# Shaping a nanobody against a LytR/AlgR response regulator

The starting design was a nanobody (VHH) that lay across the strands and adjoining loops of its target, a DNA-binding LytR/AlgR family response regulator from Bacteroidota. Nothing here comes from a binding experiment: every structure and outcome was computed.

Target sequence: MPEQELRQENQTAVTISDSMDLSFLYFRYDRKMVKVMLNDIQYIESLKDYVRINTTKGPVITKYAITSLEAVLPSLSFIRVHRSYLVSLDKIDSYTQDEISIANIIMPIGKMYRMQVLGILTQSNS

Starting design: QVQLQESGGGLVQAGGSLRLSCAASGSISDAVLVGWYRQAPGKQREFVAISIEGDKYYAGSVKGRFTISRDNAKNTVYLQMNSLEPEDTAVYYCNVQKLFANYWGQGTQVTVSA

Modelled complex:
């Protein structure tokens, strides 16, 4: 597996039709590398020097900066909504001006992020 | 499937100490995150203390007064709470996160009287 772990700049996951379903990253967990399919990722939460990657199969906690992860994930599929949250657009169940709901979890939209996020959300549903 | 049961809560006067225990029904040695959160009436649940791969982090309001630890042989997570203040009154929840698994306890009430 080619590895500079999140090596492919903003295109580790090729974003061609269905490519997100086939795309994955390896993350370090407890001294092993764990495959995480991008289509399984619901949202990502910053926890100090770690991120919690919340997937449909459960969470993965790994040492990673959320800003670095934002840079390598497909920007058409993932959006930063808060200094502590990065979300998968396809997994958003509902939203308001201030909050996003994914899998019954409500997370805030940061004030600095609100205009960008709402602009994207209203466009992608049109 | 791991079940978590907190104990050690109760009523204590300000300045006192409590030690919370969180007994797990299965091994926690492969859990990279163990933690304590709390929820006061009318407030959202907030982080108190977490240990991630042995790195410990505390909320500013409890730093220096609270200590998280764990004993993998006993499958137990601890929160030592010293110099308790009325503002520490809350239900305290244990949290353990393993690969693809996130477990919460049912909570134990801590009440600090002035």
């Amino acid at each position: 597996m080619p590895e500079q772990e999140l090596r492919q700049e903003n295109q580790t996951a090729v974003t061609i039709s269905d490519s997100m379903d086939l795309s994955f990253l390896y993350f370090r967990y407890d001294r092993k590398m764990v495959k995480v399919m991008l289509n399984d990722i619901q949202y990502i939460e910053s926890l100090k020097d770690y991120v919690r990657i919340n997937t449909t199969k459960g969470p993965v906690i790994t040492k990673y900066a959320i800003t670095s992860l934002e840079a390598v994930l497909p920007s058409l599929s993932f959006i930063r909504v808060h200094r502590s949250y990065l979300v998968s657009l396809d997994k958003i169940d509902s939203y308001t001006q201030d909050e996003i709901s994914i899998a019954n979890i409500i997370m805030p939209i940061g004030k600095m992020y609100r205009m960008q996020v709402l602009g994207i959300l209203t466009q992608s549903n049109s | 499937q791991v079940q978590l049961q907190e104990s050690g809560g109760g009523l204590v006067q300000a300045g006192g100490s409590l030690r919370l225990s969180c007994a797990a029904s299965g091994s926690i040695s492969d859990a990279v995150l163990v933690g304590w959160y709390r929820q006061a009436p009318g407030k959202q649940r907030e982080f108190v203390a977490i240990s991630i791969e042995g790195d410990k982090y505390y909320a500013g309001s409890v730093k220096g007064r609270f200590t998280i630890s764990r004993d993998n042989a006993k499958n137990t997570v601890y929160l030592q709470m010293n110099s308790l203040e009325p503002e520490d009154t809350a239900v305290y929840y244990c949290n353990v996160q393993k690969l693809f698994a996130n477990y919460w306890g049912q909570g134990t009430q801590v009440t600090v009287s002035a």

Numbering runs sequentially along each chain, with no antibody scheme applied. The binder's CDR1 rested against target Y29 and I61, while CDR2 met target K48 and Y50. CDR3 covered target V34, R52 and the stretch from K57 to I61, with its backbone hydrogen bonded to target Y29 and P59. Each candidate was made from the best design so far and compared with it, and all substitutions were in the binder.

## The CDR3 tip and its neighboring loops

F100R, in CDR3, ranked far worse than the starting design. The phenylalanine had nestled among target V34, K57, G58 and V60, with a main-chain hydrogen bond to target P59. The arginine candidate could not be placed reliably on the target, so a poor match between its charge and this partly nonpolar site was only an inference.

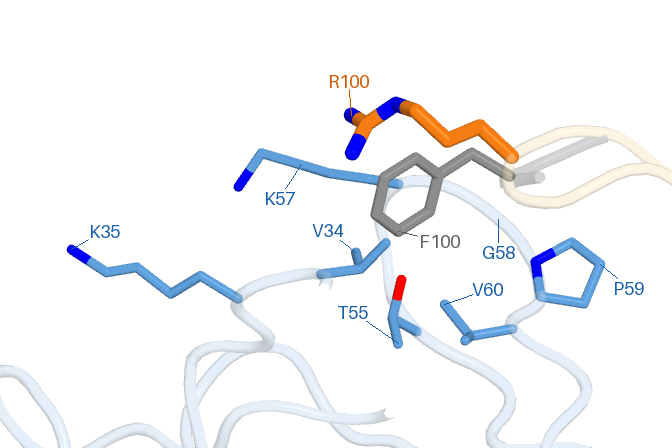
F100R laid onto the earlier pose, with the old side chain gray, the new one orange, and target residues including V34, K57 and V60 blue. Dashes in these pictures mark polar contacts in a single prediction; the text goes by what most predictions agree on, which may be fewer bonds.

V32A/F100G/A101S was predicted to destabilize the complex greatly. Binder V32 in CDR1 had leaned on target Y29 and I61, whereas binder A101 only grazed target P59. Shortening the valine and removing the F100 ring stripped nonpolar surface from both loops, which may explain why no dependable binding mode emerged.

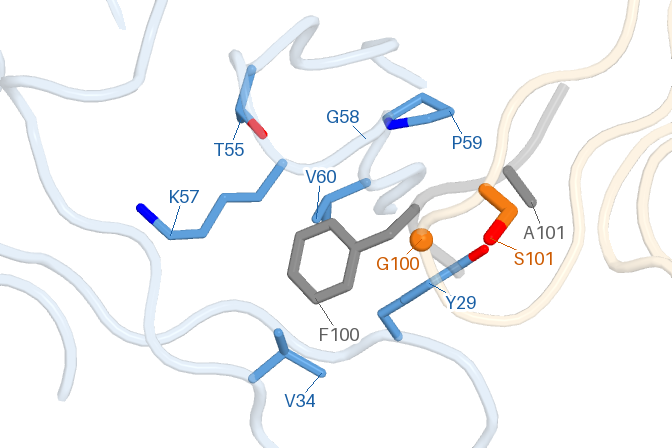
F100G and A101S beside target V34, P59 and V60.

With V32M/I52W/L99M, predicted affinity fell sharply. Binder I52 in CDR2 had lain against target Y50, and binder L99 in CDR3 against target Y29, V34 and V60. All the replacements were hydrophobic, which suggested a problem of shape, but the modelled arrangement was too uncertain to show where.

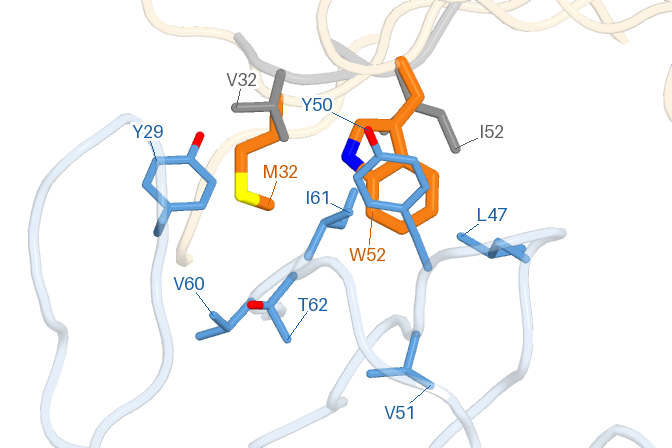
I52W and V32M overlaid on the earlier pose, near target Y29, Y50 and I61.

D55S/N102V made a much poorer predicted binder. Binder D55 in CDR2 had hydrogen bonded to target Y50, and binder N102 in CDR3 had rested on target P59. Serine has a shorter reach than aspartate, and valine lacks asparagine's polar amide. Either could have mattered, and there was no trustworthy pose to inspect.

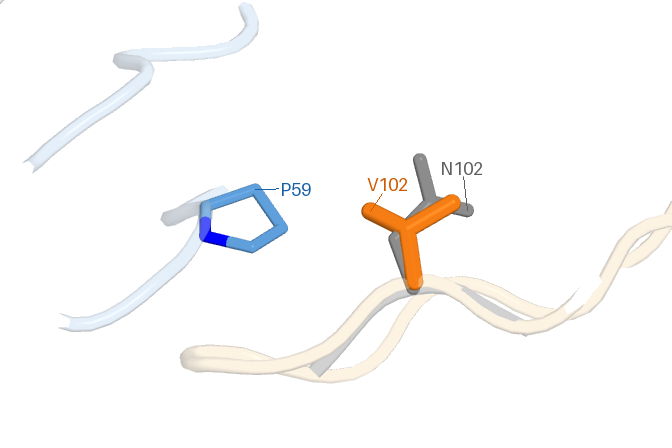
N102V set onto the earlier pose, next to target P59.

L99W on its own ranked far worse. The leucine had fitted among target Y29, V34 and V60 while its backbone hydrogen bonded to that tyrosine. The candidate found no convincing placement, perhaps because the broad indole ring could not be accommodated with the rest of the loop unchanged.

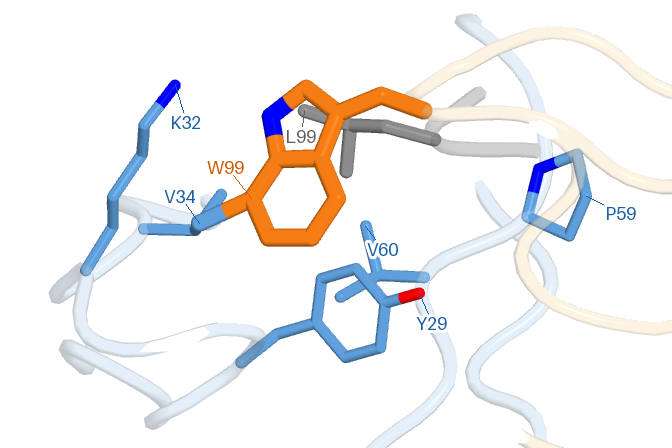
L99W among target Y29, K32, V34 and V60.

For A31G/Y57D/L99F, predicted affinity dropped steeply. Binder A31 had only brushed target Y29, while binder Y57 had lain along target K48. An aspartate might in principle pair with that lysine, but no reliable complex supported the idea. The lost tyrosine ring, the bulkier residue 99 and a looser CDR1 were all possible causes.

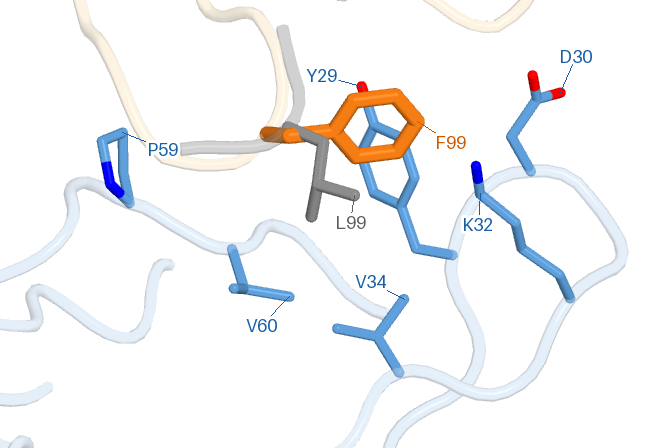
L99F superimposed on the earlier pose, with target Y29, K32 and V34.

I52T/L99T was predicted to be strongly destabilizing. Threonine is smaller and more polar than either original residue, so it offered less nonpolar surface to target Y50 on one side and target Y29, V34 and V60 on the other. Poorer packing was plausible, although the binder's position remained unresolved.

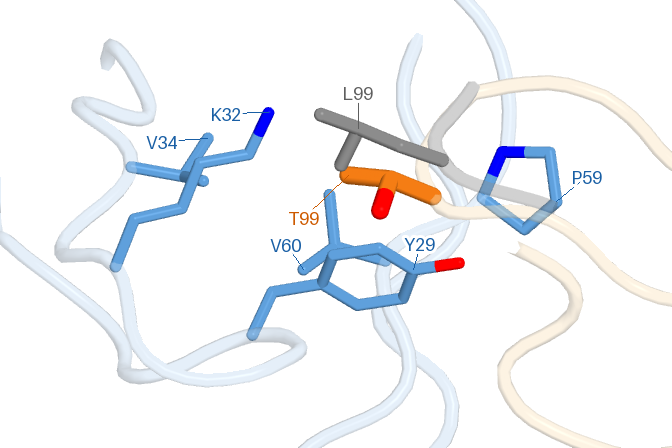
L99T laid onto the earlier pose, near target Y29, V34 and V60.

## Along CDR1, CDR2 and CDR3

The CDR1 substitution L33V gave a far poorer predicted binder. The leucine had reached I61 on a target strand, and with valine there was no credible pose. Because nothing else changed, the result suggested that this contact needed leucine's length or shape as well as its hydrophobicity.

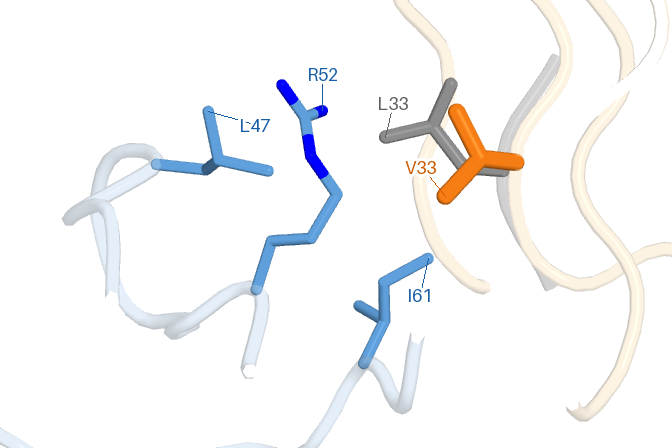
L33V with target L47, R52 and I61.

D55G/L99P/F100L ranked much worse. It removed the side chain that bonded to target Y50 and the aromatic ring beside target V60. Proline also restricts the backbone and lacks an amide hydrogen, which could have disturbed the approach of CDR3 to target Y29. The pose was uncertain, and these effects could not be separated.

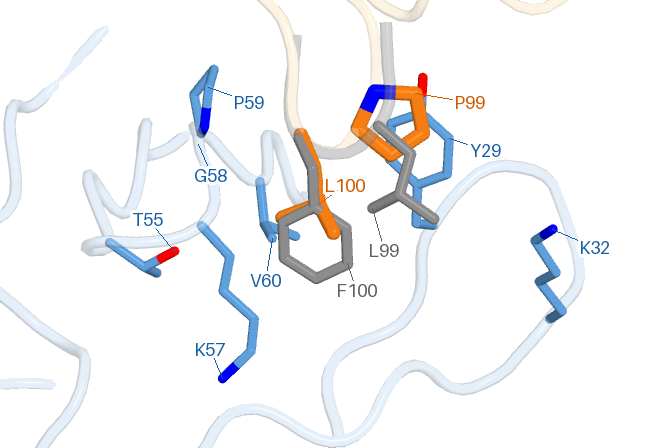
F100L and L99P overlaid on the earlier pose, beside target Y29, P59 and V60.

Y58G, in CDR2, lowered predicted affinity. The tyrosine had no persistent partner on the target, so contacts did not explain the decline or the candidate's ill-defined placement. The starting design was still the best design so far.

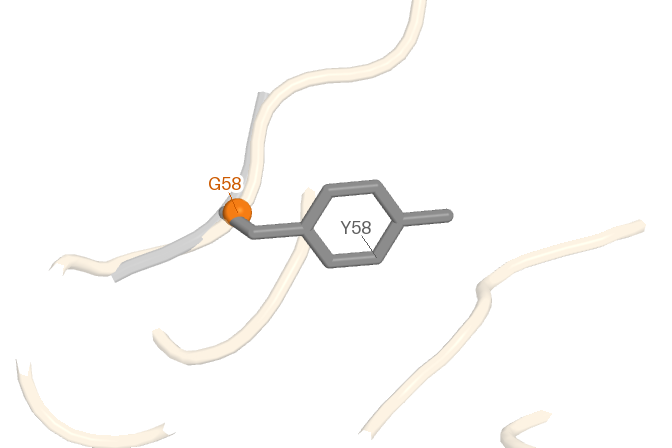
Y58G laid onto the earlier pose, with no target residue near enough to draw.

## CDR3 and the framework face

Q97T/L99W/F100R ranked far better and became the best design so far. Binder Q97 had rested against target R52 and I61; the threonine hydrogen bonded to that arginine and touched target P59 and I61. Binder W99 spread across target Y29, D30, K32 and V34. Binder R100 hydrogen bonded to target T55 and the backbone of target K57, G58 and P59, a natural role for a side chain rich in donors, while its own backbone bonded to target Y29.

Contacts shifted elsewhere too. In the binder's framework, Y37 gained hydrogen bonds to target E45 and R52, and binder Q44 bonded to target E99. Binder D30 and E53 lost their bonds to target Y29 and Y50, respectively. Since L99W and F100R had each ranked far worse alone, the substitutions seemed to depend on one another, perhaps by reseating the binder. Q97T was never tested alone and could not be given sole credit.

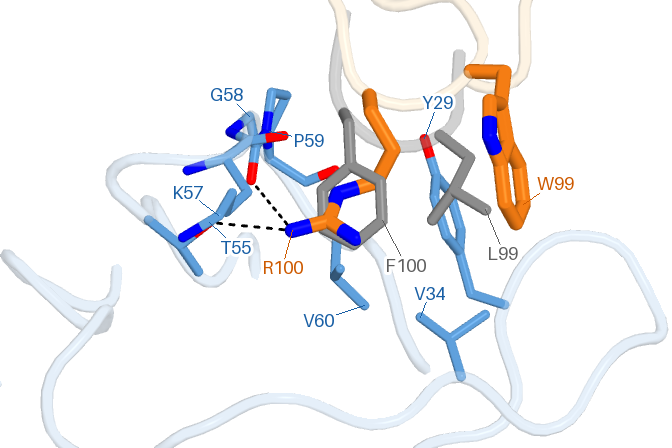
F100R and L99W with target Y29, V34, T55 and K57 through V60.

E53D/Y58F left the ranking about the same and was not kept. Binder E53 had only skimmed target D30 and Y50, and the shorter aspartate made no lasting contact. Either ring at binder position 58 merely grazed target K48. Although binder Y37 gained packing against target E45, these conservative changes at the rim appeared to matter little.

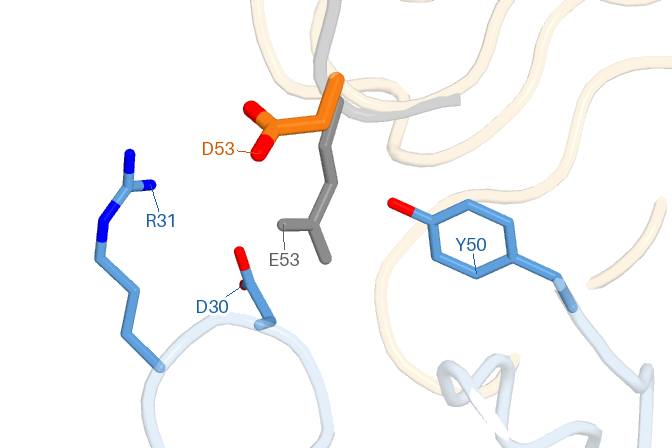
E53D near target D30, R31 and Y50.

## The base of CDR3

With N102S, predicted affinity was essentially unchanged, and the asparagine stayed. It had hydrogen bonded to target R52 and rested on target P59, whereas serine scarcely reached either. Backbone bonding to target Y29 also moved from binder K98 and R100 to binder W99. The asparagine's contacts apparently added little, or the rearrangement offset their loss.

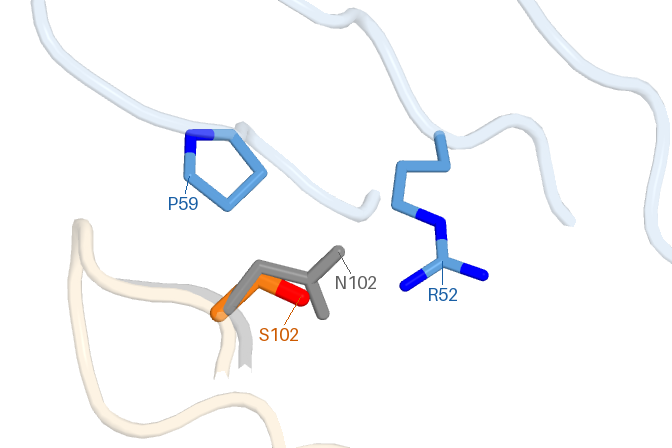
N102S beside target R52 and P59.

N102Q was predicted to stabilize the complex and was carried forward. Glutamine, longer by a methylene, gave up packing on target P59 but kept the bond to target R52 and also reached target N54. Binder Y37, Q44 and F47 gained packing against target E45, E99 and L47, respectively. These gains seemed to outweigh the loss of binder V32's contact with target I61 and of the backbone bonds from binder K98 and R100 to target Y29.

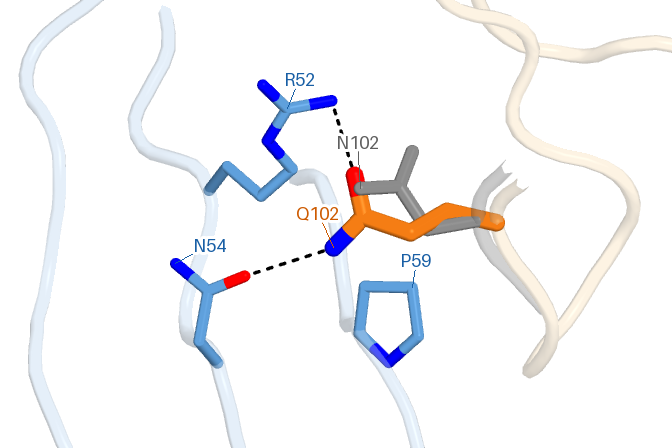
N102Q with target R52, N54 and P59.

## The CDR1 and CDR2 rim

Predicted affinity rose with V32A/Y58G, making it the best design so far. The alanine kept the valine's contact with target Y29 but not with target D30. Binder Y58 had by then formed a backbone hydrogen bond to target K48, which the glycine hardly touched. The contacts therefore did not explain the gain. Both substitutions had appeared in poorer candidates earlier, suggesting that their effects depended on the surrounding sequence.

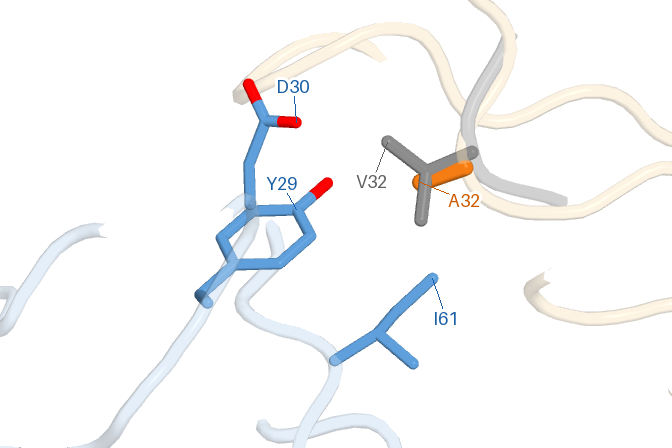
V32A near target Y29, D30 and I61.

I52L/E53K/G58R was a poorer predicted binder. The leucine retained isoleucine's contacts with target Y50 and I61, the lysine stayed marginal, and the arginine gained a backbone hydrogen bond to target K48. However, binder Y57 lost its bond and packing with target D49, and binder R100 no longer lay against target K57. Those indirect losses may have caused the decline.

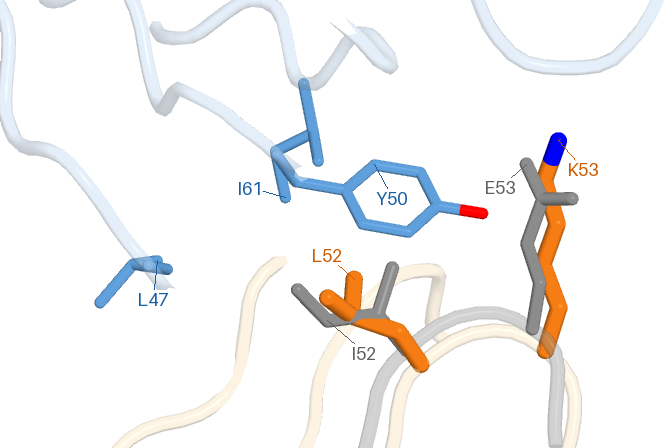
I52L and E53K beside target L47, Y50 and I61.

## CDR3 against target R52 and T55

G58S/N95Y/R100S was predicted to destabilize the complex severely. Binder N95 had hydrogen bonded to target R52, and binder R100 to target T55 and the backbone of target G58 and P59. Tyrosine might have crowded the former site, and serine was probably too short for the latter. No reliable pose emerged to check either idea.

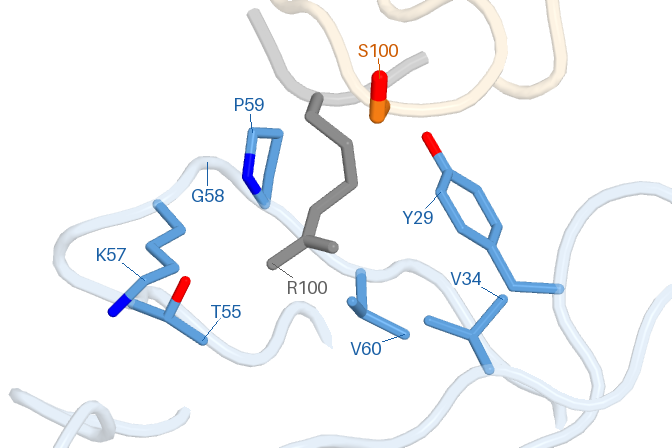
R100S among target T55, K57, G58, P59 and V60.

Q102W ranked far worse. The indole lay against target R52 and I105, but the glutamine's hydrogen bonds to target R52 and N54 disappeared. Binder R100 also lost its bonds to target T55 and G58, and binder W99 its contact with target D30. The bulky ring seemed both to displace polar bonding and to disturb the rest of CDR3.

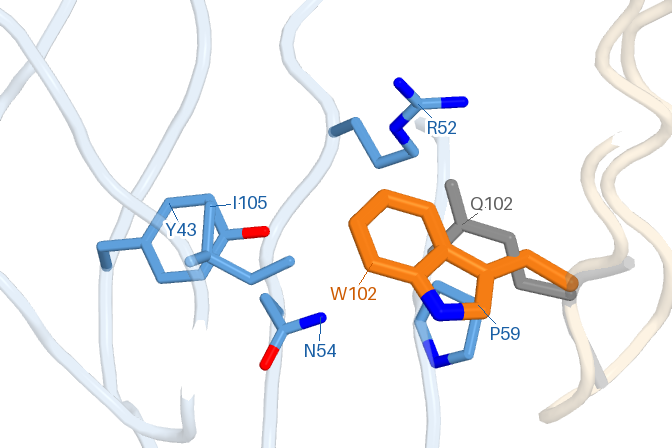
Q102W with target R52, N54 and I105.

D55T/R100A/A101S brought a large fall in predicted affinity. Binder positions 55 and 101 had little contact before or after, but the alanine only brushed the target segment that arginine had gripped. Binder Q44, I52 and Y57 lost packing against target E99, I61 and D49, respectively, although binder Q102 gained some against target P59. Losing the arginine was the likeliest cause, but it was not isolated.

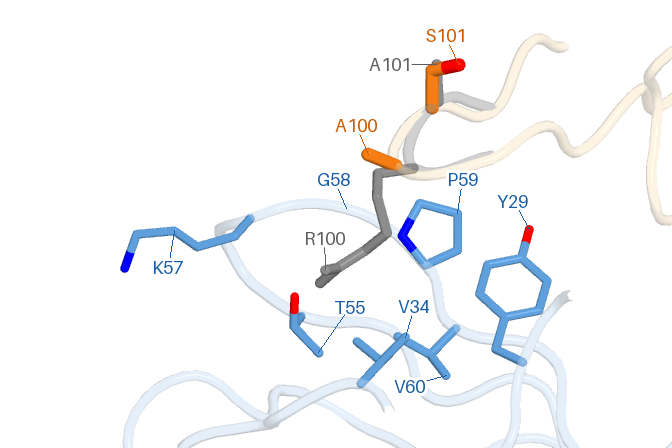
R100A and A101S near target T55, K57, G58 and P59.

## The interface as a whole

The best design overall carried V32A/Y58G/Q97T/L99W/F100R/N102Q. It ranked far better than the start, and its interface was predicted with confidence.

Final design: QVQLQESGGGLVQAGGSLRLSCAASGSISDAALVGWYRQAPGKQREFVAISIEGDKYGAGSVKGRFTISRDNAKNTVYLQMNSLEPEDTAVYYCNVTKWRAQYWGQGTQVTVSA

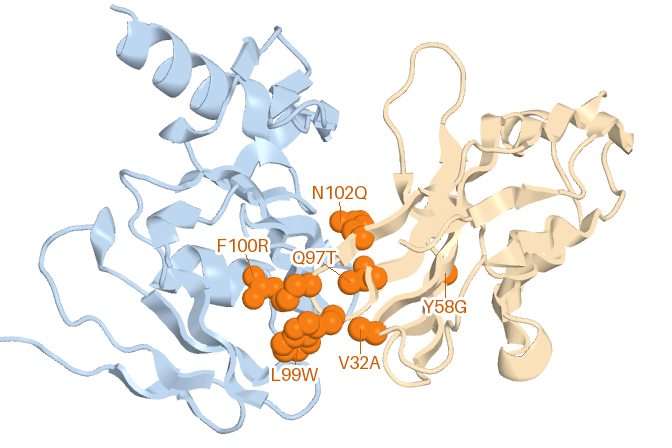
The whole final complex, with the target pale blue, the binder pale orange and the side chains that differ from the start as orange spheres.

The predictions favored a CDR3 whose residues worked as a set: a small hydroxyl-bearing T97 beside target R52, a broad aromatic W99 over target Y29 and V34, and a long hydrogen-bond donor, R100, reaching target T55 and the nearby backbone. At binder position 102 they preferred glutamine, whose amide spanned target R52 and N54.

Around that loop, the favored design used binder Y37 and N95 as further polar partners for target R52, with binder Y37 and Q44 bonding to target E45 and E99. Hydrophobic binder residues L33, F47, I50 and I52 covered target L47, Y50 and I61, while binder Y57 offered a ring and a hydroxyl near target K48 and D49. Small residues sufficed at binder positions 32 and 58 once CDR3 had changed.

The predictions argued against shortening binder L33, at least in the starting design, against tryptophan at 102, and against combinations that left a small residue at 100. Above all, they disfavored placing either W99 or R100 alone in the original loop, and favored the two together with T97.